Student: The target is the ribonuclease P protein component from a Marinimicrobia bacterium: MKASKSLYFRDLSFKYSKSSRPEMGLIVSKKYGNAVQRNLFKRRCRSIFKSIIVDRAIGCALVVRPKKRGVTYISIKESFNSIYDKLSN

The starting antibody Fv, with its heavy chain (HC) and light chain (LC) each numbered sequentially, is: VH: QVQLQQSGAEVKKPGSSVKVSCKASGGSSDFYPISWVRQAPGQGLEWMGGIFLIDGSTNYAQKFQGRVTITADESTSTAYMELSSLRSEDTAVYYCAQGNLFNWALDYWGKGTLVTVSS VL: SYVLTQPPSASGTPGQRVAISCSGSNSDSDASPIHWYQQLPGAAPKLLIYSYTKRASGVPDRFSGSNSGTSASLAISRLQSEDEADYYCAAWDDADLVHVFGGGTKVTVL

Predicted structure:
């Protein structure tokens, strides 16, 4: 097992480790927003994680935290694409 | 295959503090969070707090905020839970457990450490 | 804060079915799916059911979990004497970033 690593992309921070199965933890505190806003962010992260990491069979475990309020769908997607590029090489 | 080895039982006086250790081995032991859960005699399970070993970040249950300090030694894959200002109602078995990131279930548990607070 | 509520006890005779409910408070709807832990007498808890319905490794299929919305139920079919234990539901509370346990249900096999 390799030690995990921290990566920061725009509006998100990632910790990651190699894993035989894709796995993601989301840590979204009340500082991010109300329940509706937090759930929207989490739902977007899960969808993007599925399409970019899970569907492409990348074996990693991620912990994801937003670095600011109001993180957009596009910002999440770009951040996960950057993680994919990092992990796939 | 993950194993959580806890330190031995302790007897403490009221007003003192106790520090219980939990050494993780096997699997990805330094990535996943370690939680502390206690159980007073005849009572239910009570989550106290947790820590990521890799960077020392912590979350605490409100009830224990200010009395509990959870720390880690990454080089030995060991988490510690220190509870201060002990009272008789702190007599309990203290478990460590390793969680996962997908659903936060506590997958692996230590055998527990009995802490007895008596005068 | 988020609270999980279980009955304090349940009982059945060998071969029968016992079900245990677990309901969450409505103060916050973004808690994780409910998990179930079994604690045999004198032992540490162990994960039994995760994410409402999934059995942990090695758990017999007579243990099953279900949910209706955010409320959960643990069922033990073909009840056996070794099922006499305490059962806890639990969840992660995303609003406060804490784990929450129910009060536990003692199952007695009559």
């Amino acid at each position: 097992m390799k030690a995990s690593k921290s990566l920061y992309f725009r509006d998100l921070s990632f910790k990651y480790s190699k894993s035989s199965r894709p796995e993601m933890g989301l840590i979204v505190s009340k500082k991010y927003g109300n329940a509706v806003q937090r759930n929207l962010f989490k739902r977007r992260c899960r969808s993007i994680f599925k399409s970019i990491i899970v569907d492409r069979a990348i074996g990693c475990a991620l912990v994801v935290r937003p670095k600011k309020r109001g993180v957009t769908y596009i910002s999440i997607k770009e951040s996960f694409n950057s993680i994919y590029d990092k992990l796939s090489n | 295959q993950v194993q959580l080895q806890q330190s031995g039982a302790e007897v403490k006086k009221p007003g003192s503090s106790v520090k219980v250790s939990c050494k993780a081995s096997g699997g990805s032991s330094d990535f996943y969070p370690i939680s502390w859960v206690r159980q007073a005699p005849g009572q239910g399970l009570e989550w106290m707090g947790g820590i990521f070993l890799i960077d020392g970040s912590t979350n605490y249950a409100q009830k224990f905020q200010g009395r509990v300090t959870i720390t880690a030694d990454e080089s030995t894959s060991t988490a510690y839970m220190e509870l201060s200002s002990l009272r008789s109602e702190d007599t309990a078995v203290y478990y460590c457990a390793q969680g996962n990131l997908f659903n936060w279930a506590l997958d692996y548990w230590g055998k527990g450490t009995l802490v007895t607070v008596s005068s | 804060s988020y609270v999980l509520t279980q009955p304090p006890s349940a009982s059945g005779t060998p071969g029968q079915r016992v079900a245990i409910s677990c309901s969450g408070s409505n103060s916050d709807s973004d808690a994780s799916p409910i998990h179930w832990y079994q604690q045999l007498p004198g032992a540490a808890p162990k994960l039994l059911i995760y994410s409402y319905t999934k059995r942990a490794s090695g758990v017999p299929d007579r243990f099953s979990g279900s949910n209706s919305g955010t409320s959960a139920s643990l069922a033990i079919s073909r009840l056996q004497s070794e099922d006499e234990a305490d059962y806890y539901c639990a969840a992660w509370d995303d609003a406060d970033l804490v784990h929450v346990f129910g009060g536990g249900t003692k199952v007695t096999v009559l």

Tutor: Every structure and every effect on binding here is a computed judgement of a modelled interface, not a measurement.

Student: What does HC F31E/S57A do?

Tutor: It brings a predicted loss. HC F31, in CDR-H1, lies against target S4 and the strand residues K15, Y16, S17, A61 and V63, while HC S57, in CDR-H2, only grazes target R65. The mutant cannot be placed reliably. Putting a charge on that partly nonpolar patch may be costly, but the two mutations are not separated.

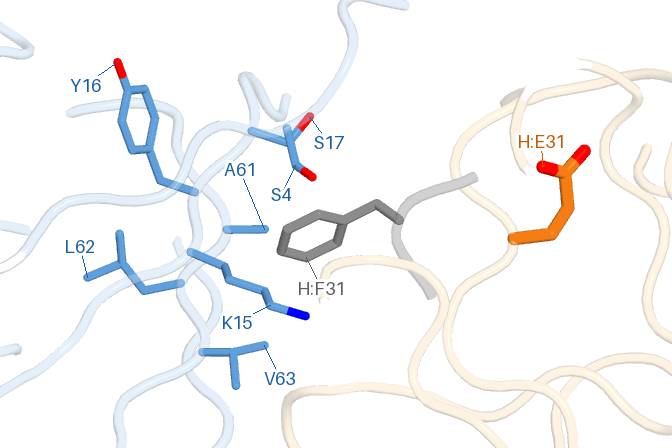
HC F31E, overlaid on the earlier pose, near target K15, Y16, S17, A61 and V63, with the old side chain gray, the new one orange and target residues blue. Only one of the repeated predictions is pictured each time, with dashes for its possible hydrogen bonds; the description keeps to bonds found in a majority of the models.

Student: And LC D96Y?

Tutor: Predicted binding is about level with the incumbent, which is still the starting design. In CDR-L3, D96 forms a salt bridge with target K30. Tyrosine instead hydrogen-bonds to that lysine and rests against it, and LC A95 adds a backbone hydrogen bond to K30. These seem to offset the missing charge pair, but the mutation is not kept.

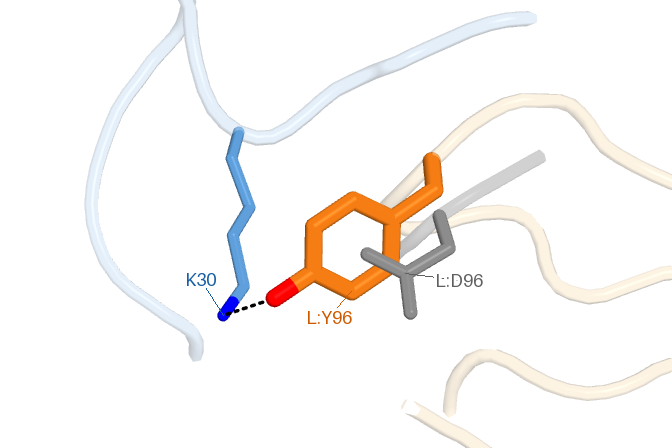
LC D96Y beside target K30.

Student: What about HC F31R?

Tutor: That is a predicted loss. The ring's broad contact gives way to an uncertain binding position. Arginine is long and positively charged, so it plausibly suits neither the nonpolar target A61 and V63 nor the nearby target K15.

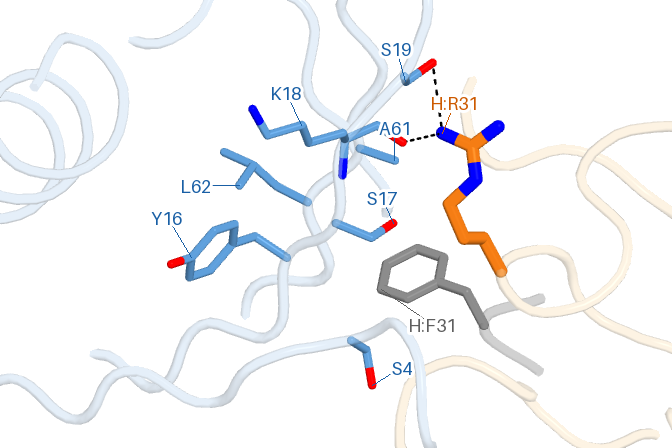
HC F31R with target S4, Y16, S17, K18 and A61.

Student: How does HC W104V fare?

Tutor: It gives a predicted loss. This CDR-H3 tryptophan only brushes target L26, yet with valine the model settles on no dependable arrangement. So faint a contact doesn't explain the result; perhaps the large ring supports the loop's shape.

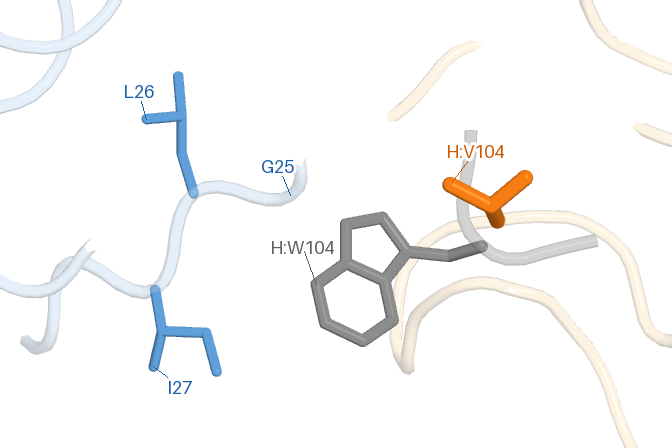
HC W104V, overlaid on the earlier pose, near target G25, L26 and I27.

Student: Suppose we take HC D30Y/F31N?

Tutor: The pair yields a predicted loss. HC D30 has no consistent partner on the target, whereas F31 covers the strand patch, and the mutant's placement is doubtful. Exchanging the ring for a polar amide is a likely cause, though the tyrosine could also contribute.

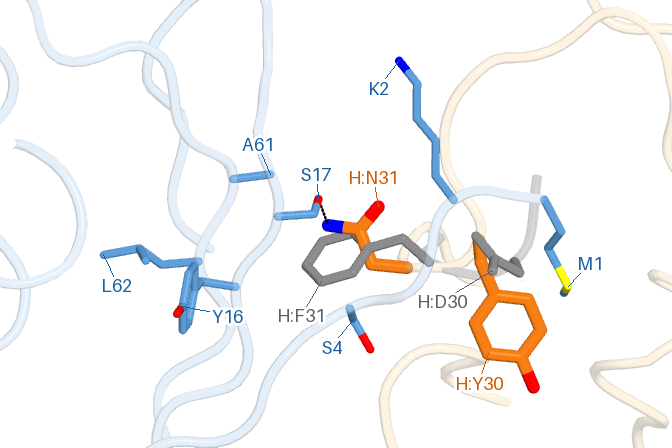
HC D30Y/F31N with target K2, S4, Y16, S17 and A61.

Student: What happens with LC D96N?

Tutor: The prediction is essentially unchanged, and the incumbent stays. Asparagine has roughly the shape of aspartate without its charge, and it replaces the salt bridge to target K30 with a hydrogen bond and close contact. Together with the tyrosine result, this suggests that a neutral polar partner serves K30 about as well.

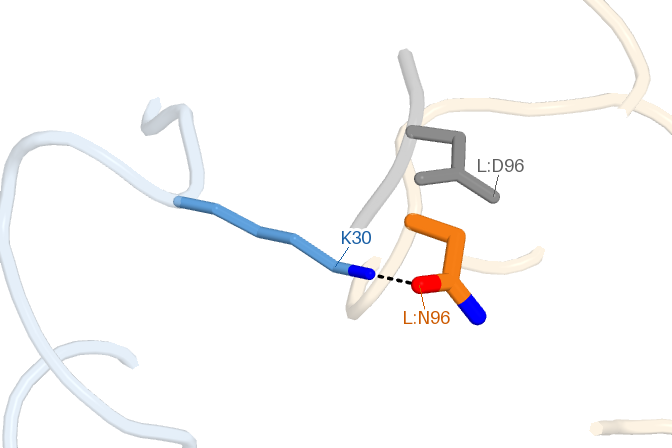
LC D96N beside target K30.

Student: And HC F31T?

Tutor: There is no appreciable predicted change, so F31 remains. Threonine gives up the ring's wide coverage but hydrogen-bonds to target S17. Meanwhile HC I54 reaches target S4, and LC A95 makes a backbone hydrogen bond with target K30. An aromatic ring is therefore not essential here: a small, uncharged residue can apparently manage when other contacts compensate.

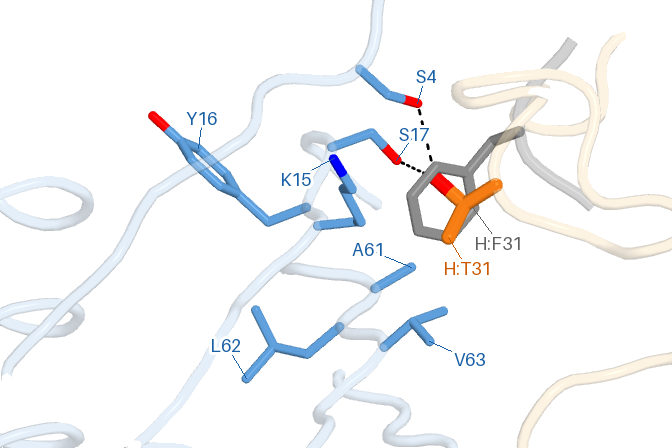
HC F31T with target K15, Y16, S17, A61 and V63.

Student: What does HC F52W do?

Tutor: It produces a large predicted gain and becomes the incumbent. In CDR-H2, phenylalanine meets only target I27, whereas tryptophan extends across K15, I27 and V63. HC I54 also gains contact with target K5, and HC L101 with target M24 and A61. The bigger ring probably covers more of the strands' nonpolar surface, including the hydrocarbon stem of K15.

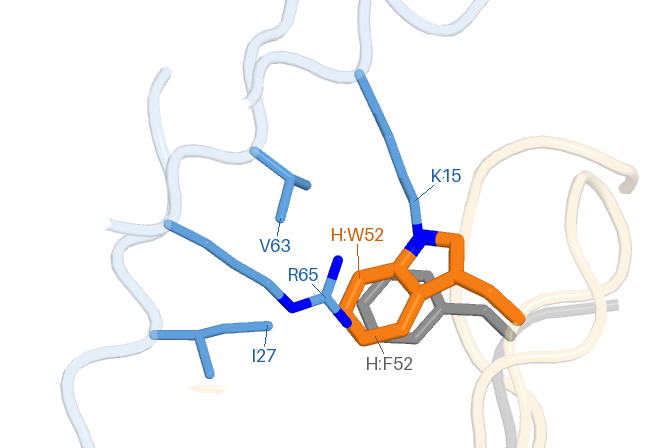
HC F52W with target K15, I27, V63 and R65.

Student: From there, what about HC W52E/S57Y?

Tutor: The outcome is a predicted loss. Glutamate forms a salt bridge with target R65 but abandons the tryptophan's contacts with K15, I27 and V63. Tyrosine only skims R65, to which serine hydrogen-bonds in the incumbent. The binder shifts, bringing HC D30 onto target S4 and HC L101 onto V63, while HC F31 leaves L62, HC I54 leaves K5 and HC D55 leaves K15. The new charge pair seems a poor trade for all that is given up.

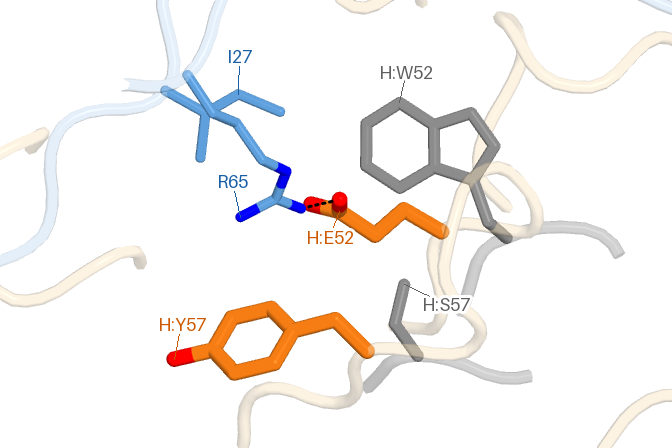
HC W52E/S57Y near target I27 and R65, with the old binder overlaid on the new pose.

Student: How about HC Y32G with LC D28F?

Tutor: A large predicted loss follows, with no trustworthy placement. Both original residues, in the CDR1 loops, make only glancing contacts: HC Y32 with target E23 and A61, and LC D28 with target A35 and R38. Those hardly explain such a drop. Glycine may loosen the HC loop, or phenylalanine may sit badly beside R38.

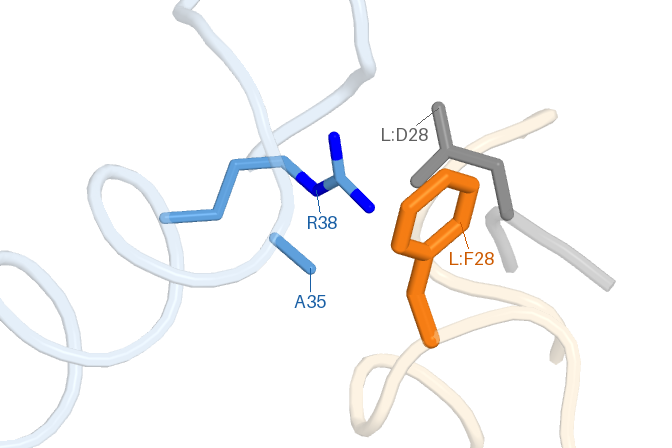
LC D28F, overlaid on the earlier pose, near target A35 and R38.

Student: And HC Y32F with LC D94W?

Tutor: This mutant shows a large predicted loss, and where it sits is unresolved. The HC mutation removes just a hydroxyl from a residue in light contact. The LC mutation puts a bulky neutral ring in place of the CDR-L3 aspartate that pairs with K42 on a target helix. Losing that salt bridge is the more obvious suspect, but neither mutation is seen alone.

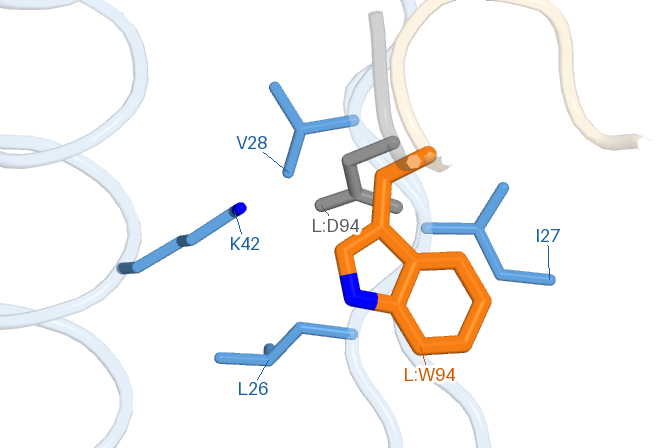
LC D94W with target L26, I27, V28 and K42.

Student: What comes of HC Y32H with LC L97S?

Tutor: The predicted loss is large, and the modelled complex becomes unreliable. LC L97 leans on target S29, and serine offers much less surface, while histidine changes the ring that brushes target E23 and A61. Every mutant altering HC Y32 fares badly, but each carries an LC mutation too, so the tyrosine's importance stays uncertain.

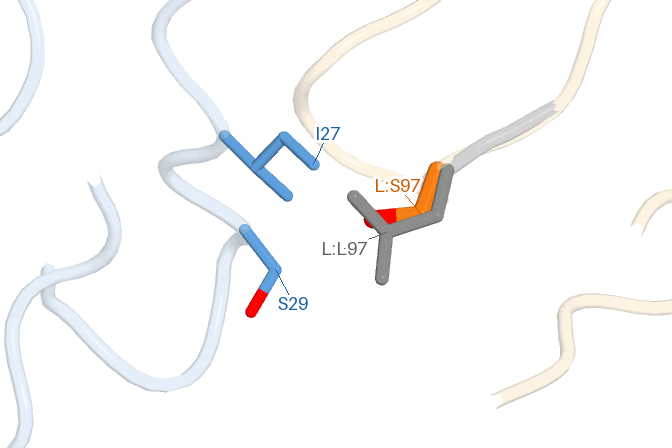
LC L97S, overlaid on the earlier pose, near target I27 and S29.

Student: What about LC A95Q?

Tutor: It causes a large predicted loss. In the incumbent, the alanine's backbone hydrogen-bonds to the backbone of target K30. With glutamine that bond disappears, leaving faint contacts with K30 and R38, and the binder moves. HC I54 and L101 pick up target V63, and HC D55 meets R65, but I54 loses K5 and D55 loses its salt bridge to K15. A longer side chain may keep the two backbones from approaching closely.

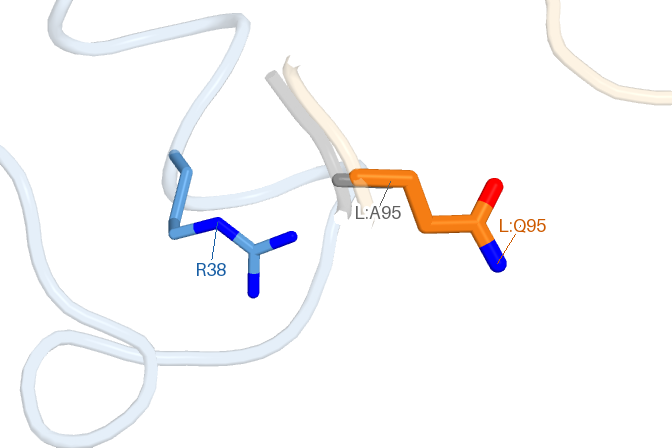
LC A95Q near target R38, with the old binder overlaid on the new pose.

Student: And HC F31Y with LC A95T?

Tutor: Together they give a large predicted loss, with no convincing fit to the target. Tyrosine adds a hydroxyl to a ring already lying against target K15, Y16, S17, A61, L62 and V63. Threonine adds a branch at the residue whose backbone bonds to target K30. Crowding at either site is plausible, and the blame can't be assigned.

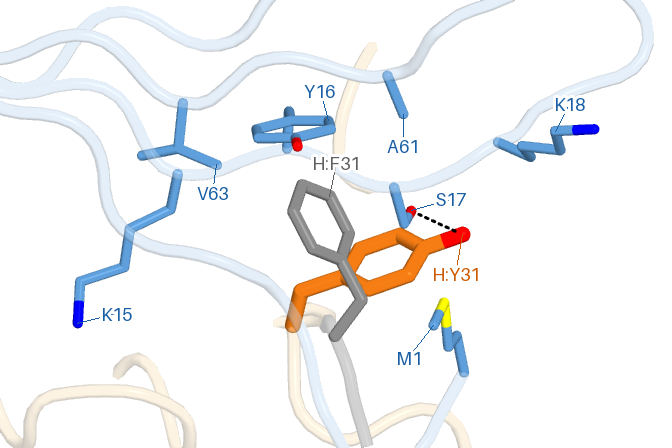
HC F31Y with target K15, Y16, S17, A61 and V63.

Student: What does HC S28F/I54F do?

Tutor: It earns a predicted gain and takes over as the incumbent, with W52 retained. In CDR-H1, position 28 merely swaps weak contacts with target S17 and K18 for weak ones with M1 and K2. Position 54 changes more: isoleucine touches target K5, but phenylalanine lies against K15, I27 and R65. HC D30 gains target S4, HC L101 gains V63 and HC F102 gains M24, although HC F31 loses L62 and HC D55 loses its bridge to K15. An aromatic face suits isoleucine and the long stems of basic residues, so I54F is the likelier contributor, though it is not isolated.

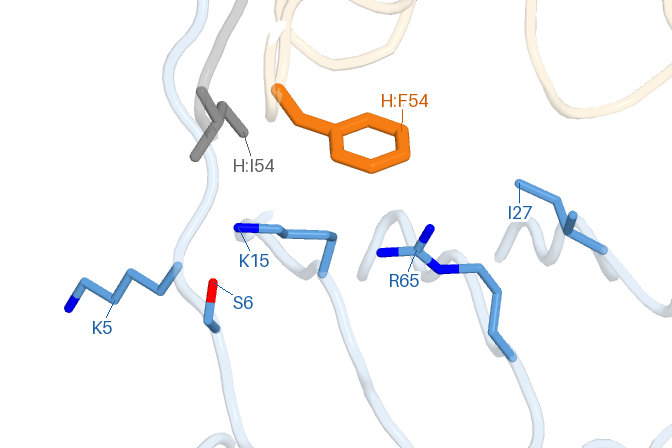
HC I54F with target K5, K15, I27 and R65.

Student: How does HC P33D/W52F fare?

Tutor: A predicted gain makes it the incumbent. Neither proline nor aspartate at CDR-H1 position 33 holds a lasting target contact. By now W52 rests only on target I27, and phenylalanine does the same, while HC F31 regains target L62. These contacts explain little. With F54 covering K15, tryptophan's extra size may be unnecessary, or replacing proline may let CDR-H1 settle differently.

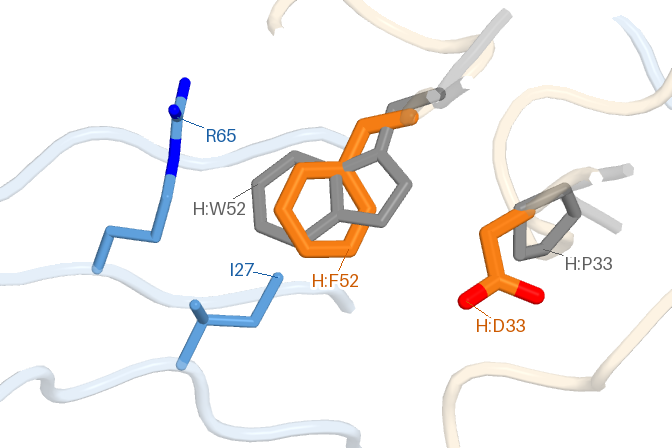
HC P33D/W52F with target I27 and R65.

Student: Which design is best overall?

Tutor: This incumbent, a large predicted gain over the start, with a confidently modelled interface. It carries HC S28F/P33D/I54F, with position 52 back to phenylalanine and the LC unchanged: VH: QVQLQQSGAEVKKPGSSVKVSCKASGGFSDFYDISWVRQAPGQGLEWMGGIFLFDGSTNYAQKFQGRVTITADESTSTAYMELSSLRSEDTAVYYCAQGNLFNWALDYWGKGTLVTVSS VL: SYVLTQPPSASGTPGQRVAISCSGSNSDSDASPIHWYQQLPGAAPKLLIYSYTKRASGVPDRFSGSNSGTSASLAISRLQSEDEADYYCAAWDDADLVHVFGGGTKVTVL

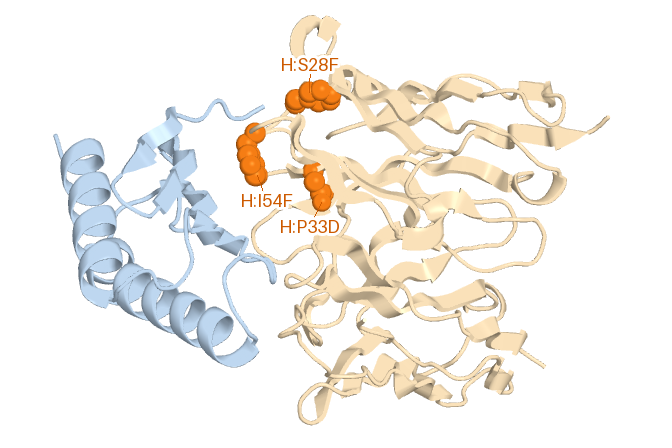
The whole final complex, with the target pale blue, the binder pale orange and side chains that differ from the start as orange spheres.

Student: So what does this target want from a binder?

Tutor: The predictions favor aromatic and nonpolar cover over its strands. HC F31 spans the patch around target K15, Y16, S17, A61 and V63, though threonine is tolerated in the starting design. HC F52, F54 and W104 gather on target I27, with F54 also reaching K15 and R65. HC L101 covers target V63, and HC F102 meets E23, M24 and A61.

Around that core, they favor acidic or polar partners: HC D55 for target R65, LC D94 for K42, HC D30 for S4, and LC D96 for K30, where asparagine or tyrosine does about as well. A small LC A95 suits the backbone bond to target K30, and LC L97 rests on S29.

They disfavor charge at HC 31, shrinking HC W104 and enlarging LC A95. Glutamate at HC 52 and replacements of HC Y32 or LC D28, D94 and L97 also look risky, though that evidence comes only from paired mutations.